# Design review: a minibinder for a Sphingomonadaceae acyl-CoA thioesterase

Target, an acyl-CoA thioesterase from Sphingomonadaceae, or possibly one domain of it: MTRAAPREREVYRWWHRVGFRWGDNDAYGHVNNAIHYQWFDSAVNQWLIDTGLLDIENGDPIGLVVETGCRYFASLTYPGEAEVGIRVDRIGSSSVTYHIGIFPPDSKGAAAEGHFTHVYVGRRDRRPVAIPEEWRGKLAELA

Starting design, a 70-residue minibinder: GDDDLERVRREMREAQEEAGERVSRLQAENADDPDIDFYVRIVADLSVSEDDGRVSIAARFTITILSNKQ

The two are predicted to dock like this:
């Protein structure tokens, strides 16, 4: 009997590399599973900054994470590095769902695979708003 | 204002930390079974309210942890 395999590297459109630091590991010497979510967020935010879709001081609309999930297949061991791949699985009217994979270096298989969903809201009124058309075009490049 | 948005973002991060620590403990407890993996889902139910021209955001976070073996 086989378990469902995570997606392969080729599905991801953009890559972010992270190094393990002291404090990233759990009491058992493995990278703490909590840090996987921070890496998801960091990779997506870095791409958004690089492409001009995130302006921390003046951005409007702004994205809020409203759903995230992760499936864990293997632990990462300290010290080391990991490669974080992202793609966009869905662009809705006001929402974007990213799919994210965390890979040990040179591994074909992900150690963890997850998703998270931004809902875009107006900075002033805090209600969901349509994603600007220019932004939709850039997000589609990750699909 | 912006304090509400940052509070919601911080609370999501705290929920993620709680979930990750729970998974790490479960992995250690089940270290002898290589076929068990874990799926974690965290959902924020957001509500927006207005009171006298002030807008605020509240969130309720639901954490679900499932093993592949059920």
């Amino acid at each position: 009997m086989t378990r469902a395999a995570p997606r392969e590297r080729e599905v991801y459109r953009w890559w972010h590399r992270v190094g393990f630091r002291w404090g990233d590991n759990d009491a058992y010497g493995h990278v703490n599973n909590a840090i996987h979510y921070q890496w998801f967020d960091s990779a997506v935010n870095q791409w958004l900054i690089d492409t001009g879709l995130l302006d921390i001081e003046n951005g409007d609309p702004i994205g809020l994470v409203v759903e995230t999930g992760c499936r864990y297949f293997a632990s990462l061991t300290y010290p080391g590095e990991a490669e974080v791949g992202i793609r966009v699985d869905r662009i809705g009217s006001s929402s974007v769902t990213y799919h994210i994979g965390i890979f040990p270096p040179d591994s074909k298989g992900a150690a963890a695979e997850g998703h998270f969903t931004h809902v875009y809201v107006g900075r002033r009124d805090r209600r969901p708003v349509a994603i600007p058309e220019e932004w939709r075009g850039k997000l589609a490049e990750l699909a | 204002g912006d304090d509400d948005l940052e509070r919601v973002r911080r609370e999501m991060r705290e929920a993620q930390e709680e979930a990750g620590e729970r998974v790490s403990r479960l992995q250690a407890e089940n270290a002898d079974d290589p076929d068990i993996d874990f799926y974690v889902r965290i959902v924020a139910d957001l509500s927006v309210s207005e009171d006298d021209g002030r807008v605020s955001i509240a969130a309720r976070f639901t954490i679900t942890i499932l093993s592949n073996k059920q």

The site centres on the edge of a target β-strand. The binder's first strand pairs with it through backbone hydrogen bonds from Phe38, Val40, Ile42 and Ala44 to target Tyr72, Cys70, Thr68 and Val66, respectively. The binder's helix lies alongside, running from target Leu64 to target Tyr28 and Asn33. The binder's N-terminus and second strand meet a charged target loop that includes Arg123, Asp125 and Arg126.

Every structure and outcome here comes from a model's prediction, with no laboratory measurement behind it. Each variant edits the binder and is compared with the current lead, initially the starting design.

## The paired strand and its flanking helix

With p.Ser24Tyr in the helix and p.Phe38Arg in the first strand, the design is predicted to bind far worse. In the current lead, Ser24 hydrogen-bonds to the backbone and side chain of target Asn33, while binder Phe38 pairs with target Tyr72. The variant cannot be placed reliably, so crowding by the bulky tyrosine is only a possible cause.

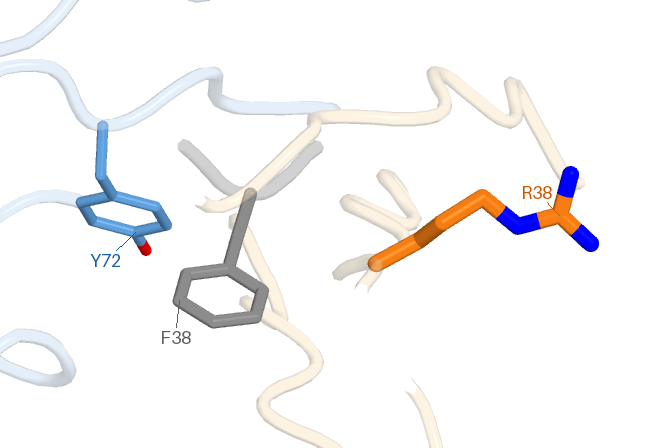
The p.Phe38Arg edit is overlaid on the earlier pose beside target Tyr72, with the old side chain gray, the new one orange and the target blue. In every panel, a dashed line is a polar contact in that particular model; the description keeps to bonds found in a majority of the models.

The strand edits p.Ile42Arg and p.Ala44Leu make binding much less likely, by the model. The original residues supply both backbone pairing and side-chain packing against target Thr68 and Val66. No dependable complex emerges, which suggests that a long charged side chain, the added bulk of leucine, or both fit this strand poorly.

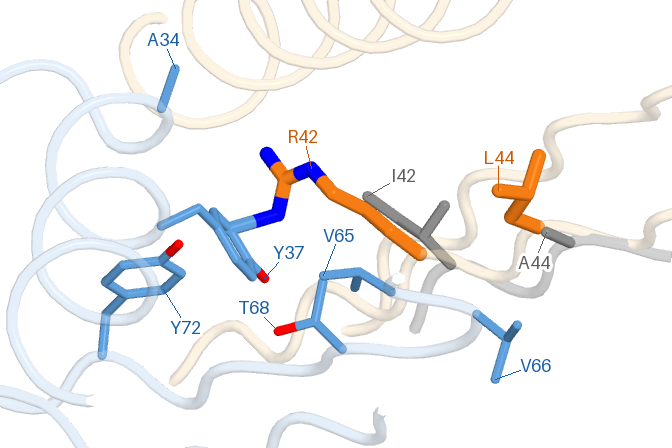
The p.Ile42Arg and p.Ala44Leu edits appear with target Tyr37, Val66 and Thr68.

Combining p.Gly1Asn at the N-terminus with p.Glu21Phe in the helix is expected to give a far weaker binder. Binder Gly1 makes a backbone hydrogen bond to target Arg126, and binder Glu21 only grazes target Asn32. The variant's position is uncertain, and these modest contacts do not readily explain so large a drop.

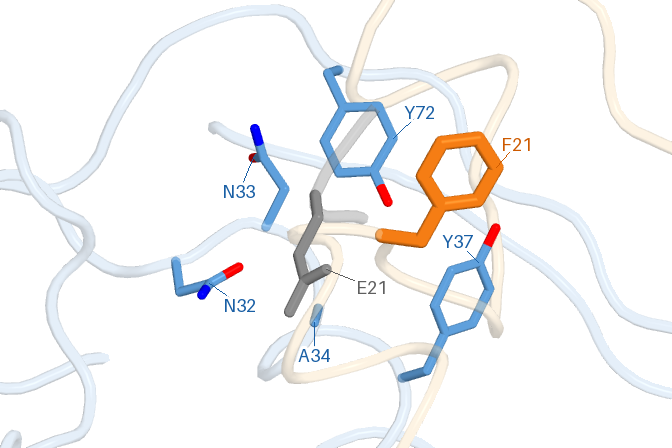
The p.Glu21Phe edit is laid onto the earlier pose near target Asn32, Asn33 and Ala34.

A variant carrying p.Leu5Trp in the helix and p.Val55Tyr in the second strand is predicted to bind worse. Tryptophan keeps leucine's contacts with target Ile62, Leu64 and Arg126, while tyrosine rests against target Asp125 instead of Arg126. The first strand gains some packing, but binder Met12 loses target Val66, and binder Glu50 loses its salt bridge to target Arg127. Neither aromatic residue can be blamed alone.

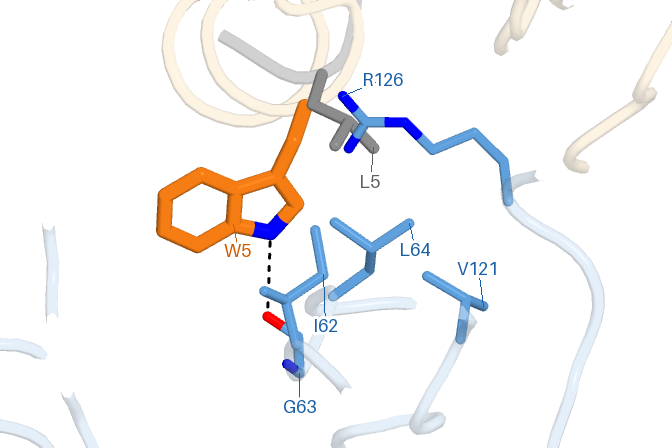
The p.Leu5Trp edit is shown among target Ile62, Leu64 and Arg126.

The model rates the pair p.Val23Ser and p.Tyr39Gln as much less likely to bind. From the binder's helix, Val23 packs against target Asn33 and Tyr72, and from its strand, Tyr39 covers target Cys70 and Arg71. The variant has no trustworthy placement, plausibly because the polar replacements offer less packing surface.

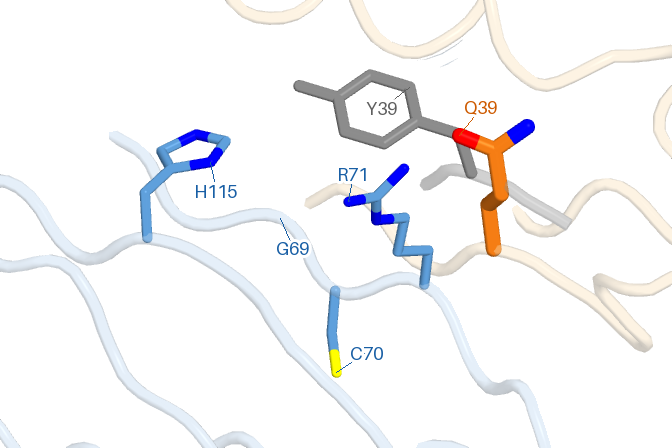
The p.Tyr39Gln edit appears beside target Cys70 and Arg71.

Together, p.Ser24Ala and p.Val40Ala are predicted to make binding far worse. Alanine at 24 lacks a hydroxyl to offer target Asn33. Alanine at 40 could still pair with the backbone of target Cys70, but it favors a strand less than valine does. Either loss could matter, and the model settles on no reliable arrangement.

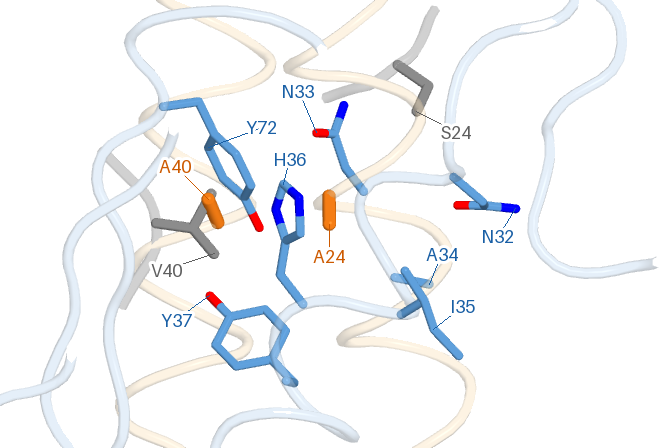
The p.Ser24Ala and p.Val40Ala edits are overlaid on the earlier pose with target Asn33, Tyr37 and Tyr72.

## The Arg126 loop and the adjoining strand

With p.Asp4Leu early in the helix and p.Glu50His late in the first strand, the design is expected to be a stronger binder. Position 4 only brushes target Arg126 before and after, and histidine gives up the salt bridge to target Arg127 without finding a lasting partner. Binder Ser24 gains packing against target Tyr28, while binder Gly1, Tyr39 and Val55 lose contacts. These changes do not explain the gain. Both edits carry forward into the current lead.

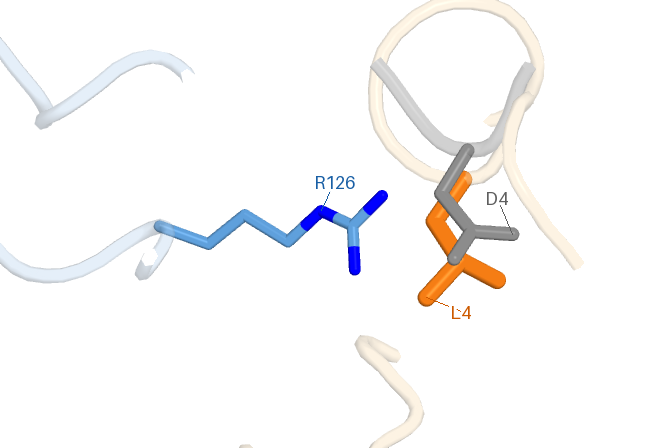
The p.Asp4Leu edit is drawn with target Arg126.

Adding p.Gln27Leu and p.Ile42His leaves the design much less likely to bind, by the model. Leucine cannot reproduce the hydrogen bond from binder Gln27 to target Asn33, and histidine puts a polar ring where isoleucine packs against target Thr68. The new contacts cannot be assigned with confidence, but the result echoes the earlier arginine at 42.

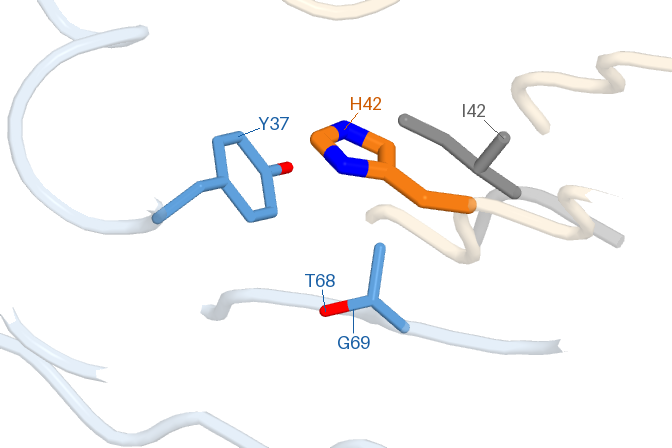
The p.Ile42His edit is laid onto the earlier pose by target Tyr37 and Thr68.

The strand edits p.Leu46Val and p.Ile57Gln leave predicted binding about the same. The shorter valine loses faint contacts with target Leu64 and Val66, and glutamine only skims target Arg126, where isoleucine packs. These contacts appear to have some slack. Neither edit is kept.

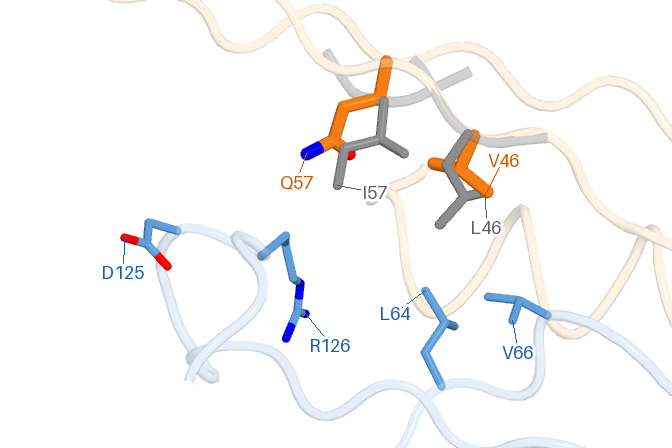
The p.Leu46Val and p.Ile57Gln edits appear with target Leu64, Val66 and Arg126.

## The helix face and the strand beside it

A variant with the helix edits p.Leu5Trp and p.Val8Met is about as likely to bind as the current lead, by the model. Tryptophan retains target Ile62 and Leu64, trades target Arg126 for Leu54, Ile56 and Arg123, and hydrogen-bonds to the backbone of target Gly63. Methionine meets target Leu64 just as valine does. The wider footprint brings no predicted benefit, and the current lead stands.

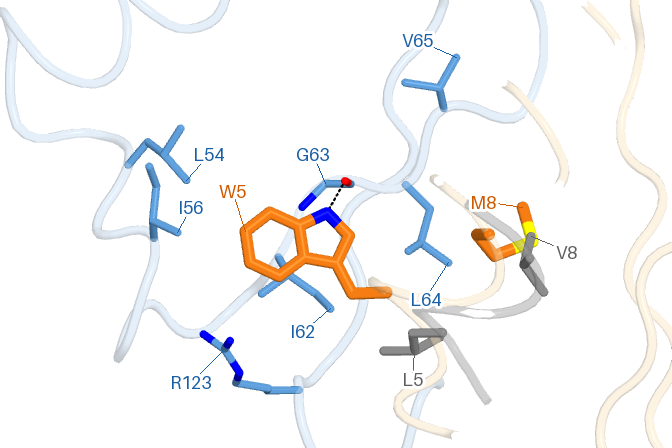
The p.Leu5Trp and p.Val8Met edits are shown among target Leu54, Ile56, Gly63 and Leu64.

The neighboring edits p.Val23Ala and p.Ser24Asp are expected to yield a far weaker binder. Alanine still touches target Tyr72 and adds Asn33. Aspartate hydrogen-bonds to target Asn33, but no longer packs against target Tyr28 and brings a negative charge close to target Asp26. Repulsion may outweigh the hydrogen bonds, although the smaller side chain at 23 could contribute.

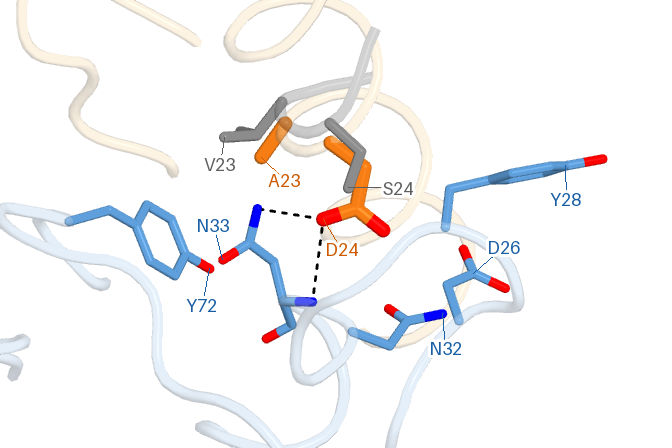
The p.Val23Ala and p.Ser24Asp edits appear with target Asp26, Tyr28, Asn33 and Tyr72.

For p.Phe38Tyr with p.Ile42Thr, the prediction is far worse binding. Both positions keep their backbone pairing, but threonine loses isoleucine's packing against target Thr68, and binder Ser24 loses target Tyr28. Threonine is β-branched like isoleucine, yet smaller and more polar. Taken with the arginine and histidine variants, this suggests that position 42 needs nonpolar packing, though no variant isolates it.

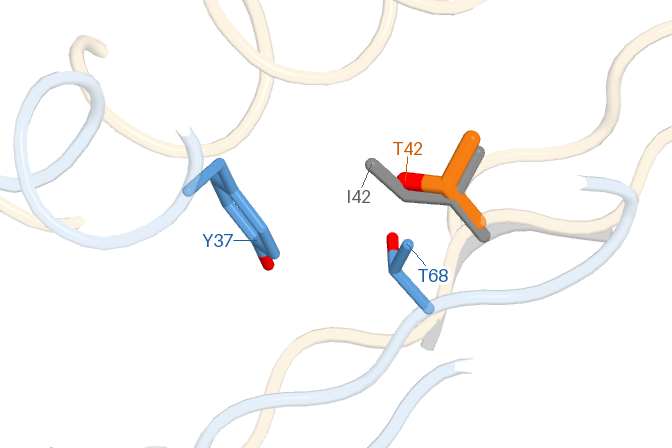
The p.Ile42Thr edit is shown beside target Tyr37 and Thr68.

Introducing p.Met12Lys and p.Phe38Gln makes the design far less likely to bind, according to the model. Binder Met12 lies against target Val65 and Val66, a nonpolar patch that probably suits a charged lysine poorly. Glutamine also removes the aromatic ring from the residue paired with target Tyr72. With no credible placement for the variant, both explanations remain tentative.

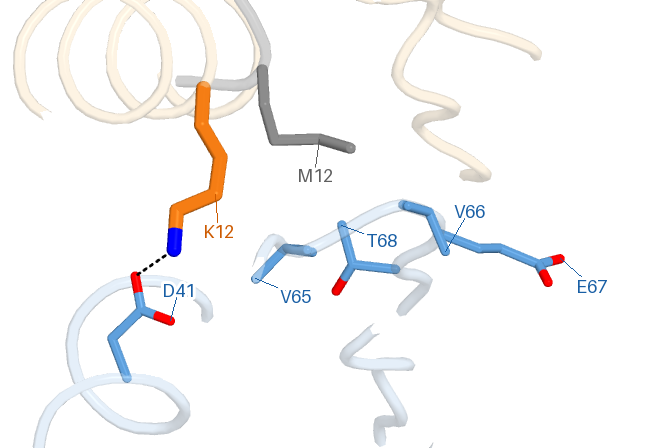
The p.Met12Lys edit appears near target Val65, Val66 and Thr68.

## The charged loop and the interface rim

With p.Leu4Asp and p.Val55Pro, the design is predicted to bind better. The restored aspartate now forms a salt bridge with target Arg126. Proline packs against target Asp125 and Arg126, where the valine it replaces has no persistent contact. Binder Gly1 also regains its hydrogen bond to target Arg126, though some contacts elsewhere lapse, including the salt bridge from binder Asp37 to target Arg3. A better fit around the target loop may account for the gain, and this variant becomes the current lead.

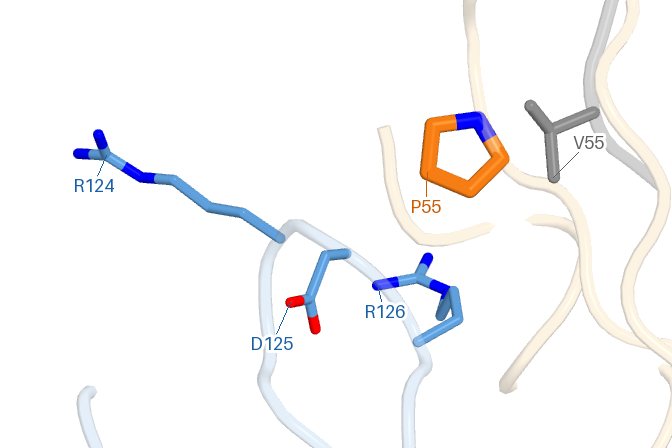
The p.Val55Pro edit is drawn with target Arg124, Asp125 and Arg126.

Expected binding is essentially unchanged by p.Asp51Val in the first strand and p.Leu66Arg in the second. Neither position holds a consistent target contact before or after, which fits the neutral result. Binder Asp37 recovers its salt bridge to target Arg3, but the edits are not carried forward.

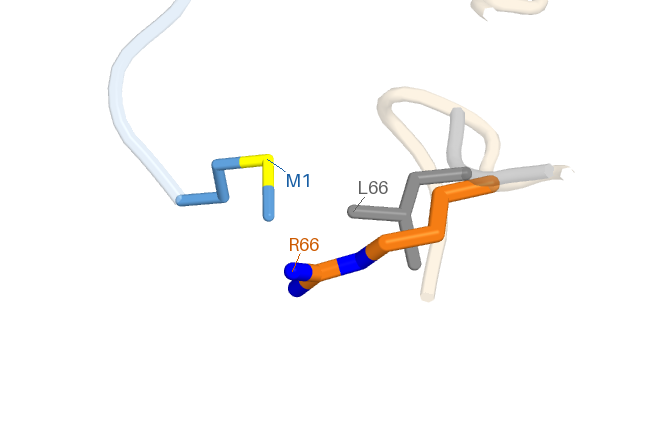
The p.Leu66Arg edit appears with target Met1.

The combination of p.Asp2Glu and p.Glu21Ser is expected to make a much weaker binder. Binder Asp2 forms salt bridges with target Arg123 and Arg126, and glutamate keeps neither despite having the same charge. Binder Glu21 hydrogen-bonds to target Tyr28 in the current lead, whereas serine merely grazes target Asn32. The binder shifts on the target, perhaps because it loses anchors toward both ends of the helix.

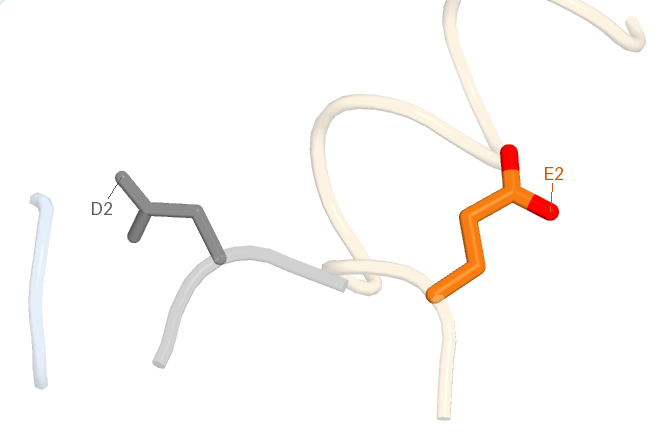
The p.Asp2Glu edit is shown with the old binder laid onto the new pose and no target residue near enough to draw.

## The whole interface

The best design overall carries p.Glu50His and p.Val55Pro, with position 4 back at aspartate, and is predicted to bind far better than the start.

Its sequence: GDDDLERVRREMREAQEEAGERVSRLQAENADDPDIDFYVRIVADLSVSHDDGRPSIAARFTITILSNKQ

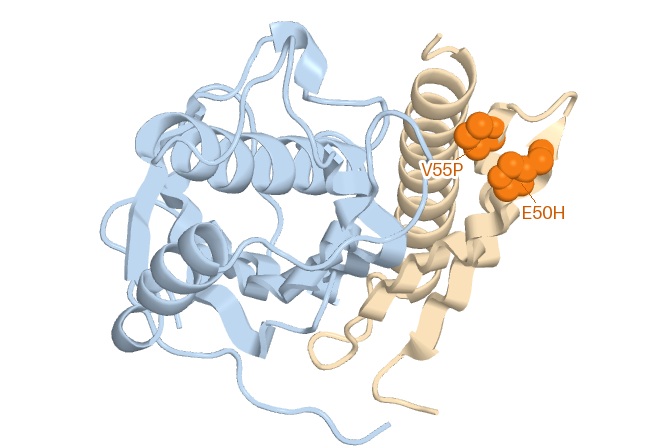
The final complex shows the target in pale blue and the binder in pale orange, with the side chains from p.Glu50His and p.Val55Pro as orange spheres.

Because the edits come in pairs, preferences at single positions are inferences. The predictions favor a binder strand that pairs with the target from Val66 to Tyr72 and carries nonpolar side chains: Phe38, Val40, Ile42 and a small Ala44. Between them, binder Tyr39 packs against target Arg71, and binder Arg41 complements target Glu67. On the helix, the predictions favor nonpolar Leu5, Met12 and Val23, along with Glu21, a small neutral Ser24 and Gln27 to hydrogen-bond with target Tyr28 and Asn33. At the target's arginine-rich loop, they favor binder Asp2 and Asp4 for salt bridges and Pro55 for packing, while the salt bridge from binder Glu50 appears dispensable.

Binder positions 8, 46, 51, 57 and 66 tolerate the replacements tried. The predictions argue against polar or charged residues at 12 and 42, against replacing Phe38 or shrinking Val23, and against placing an acid beside target Asp26. They also give no reason to add bulk at position 5, or to assume that glutamate can stand in for aspartate at position 2.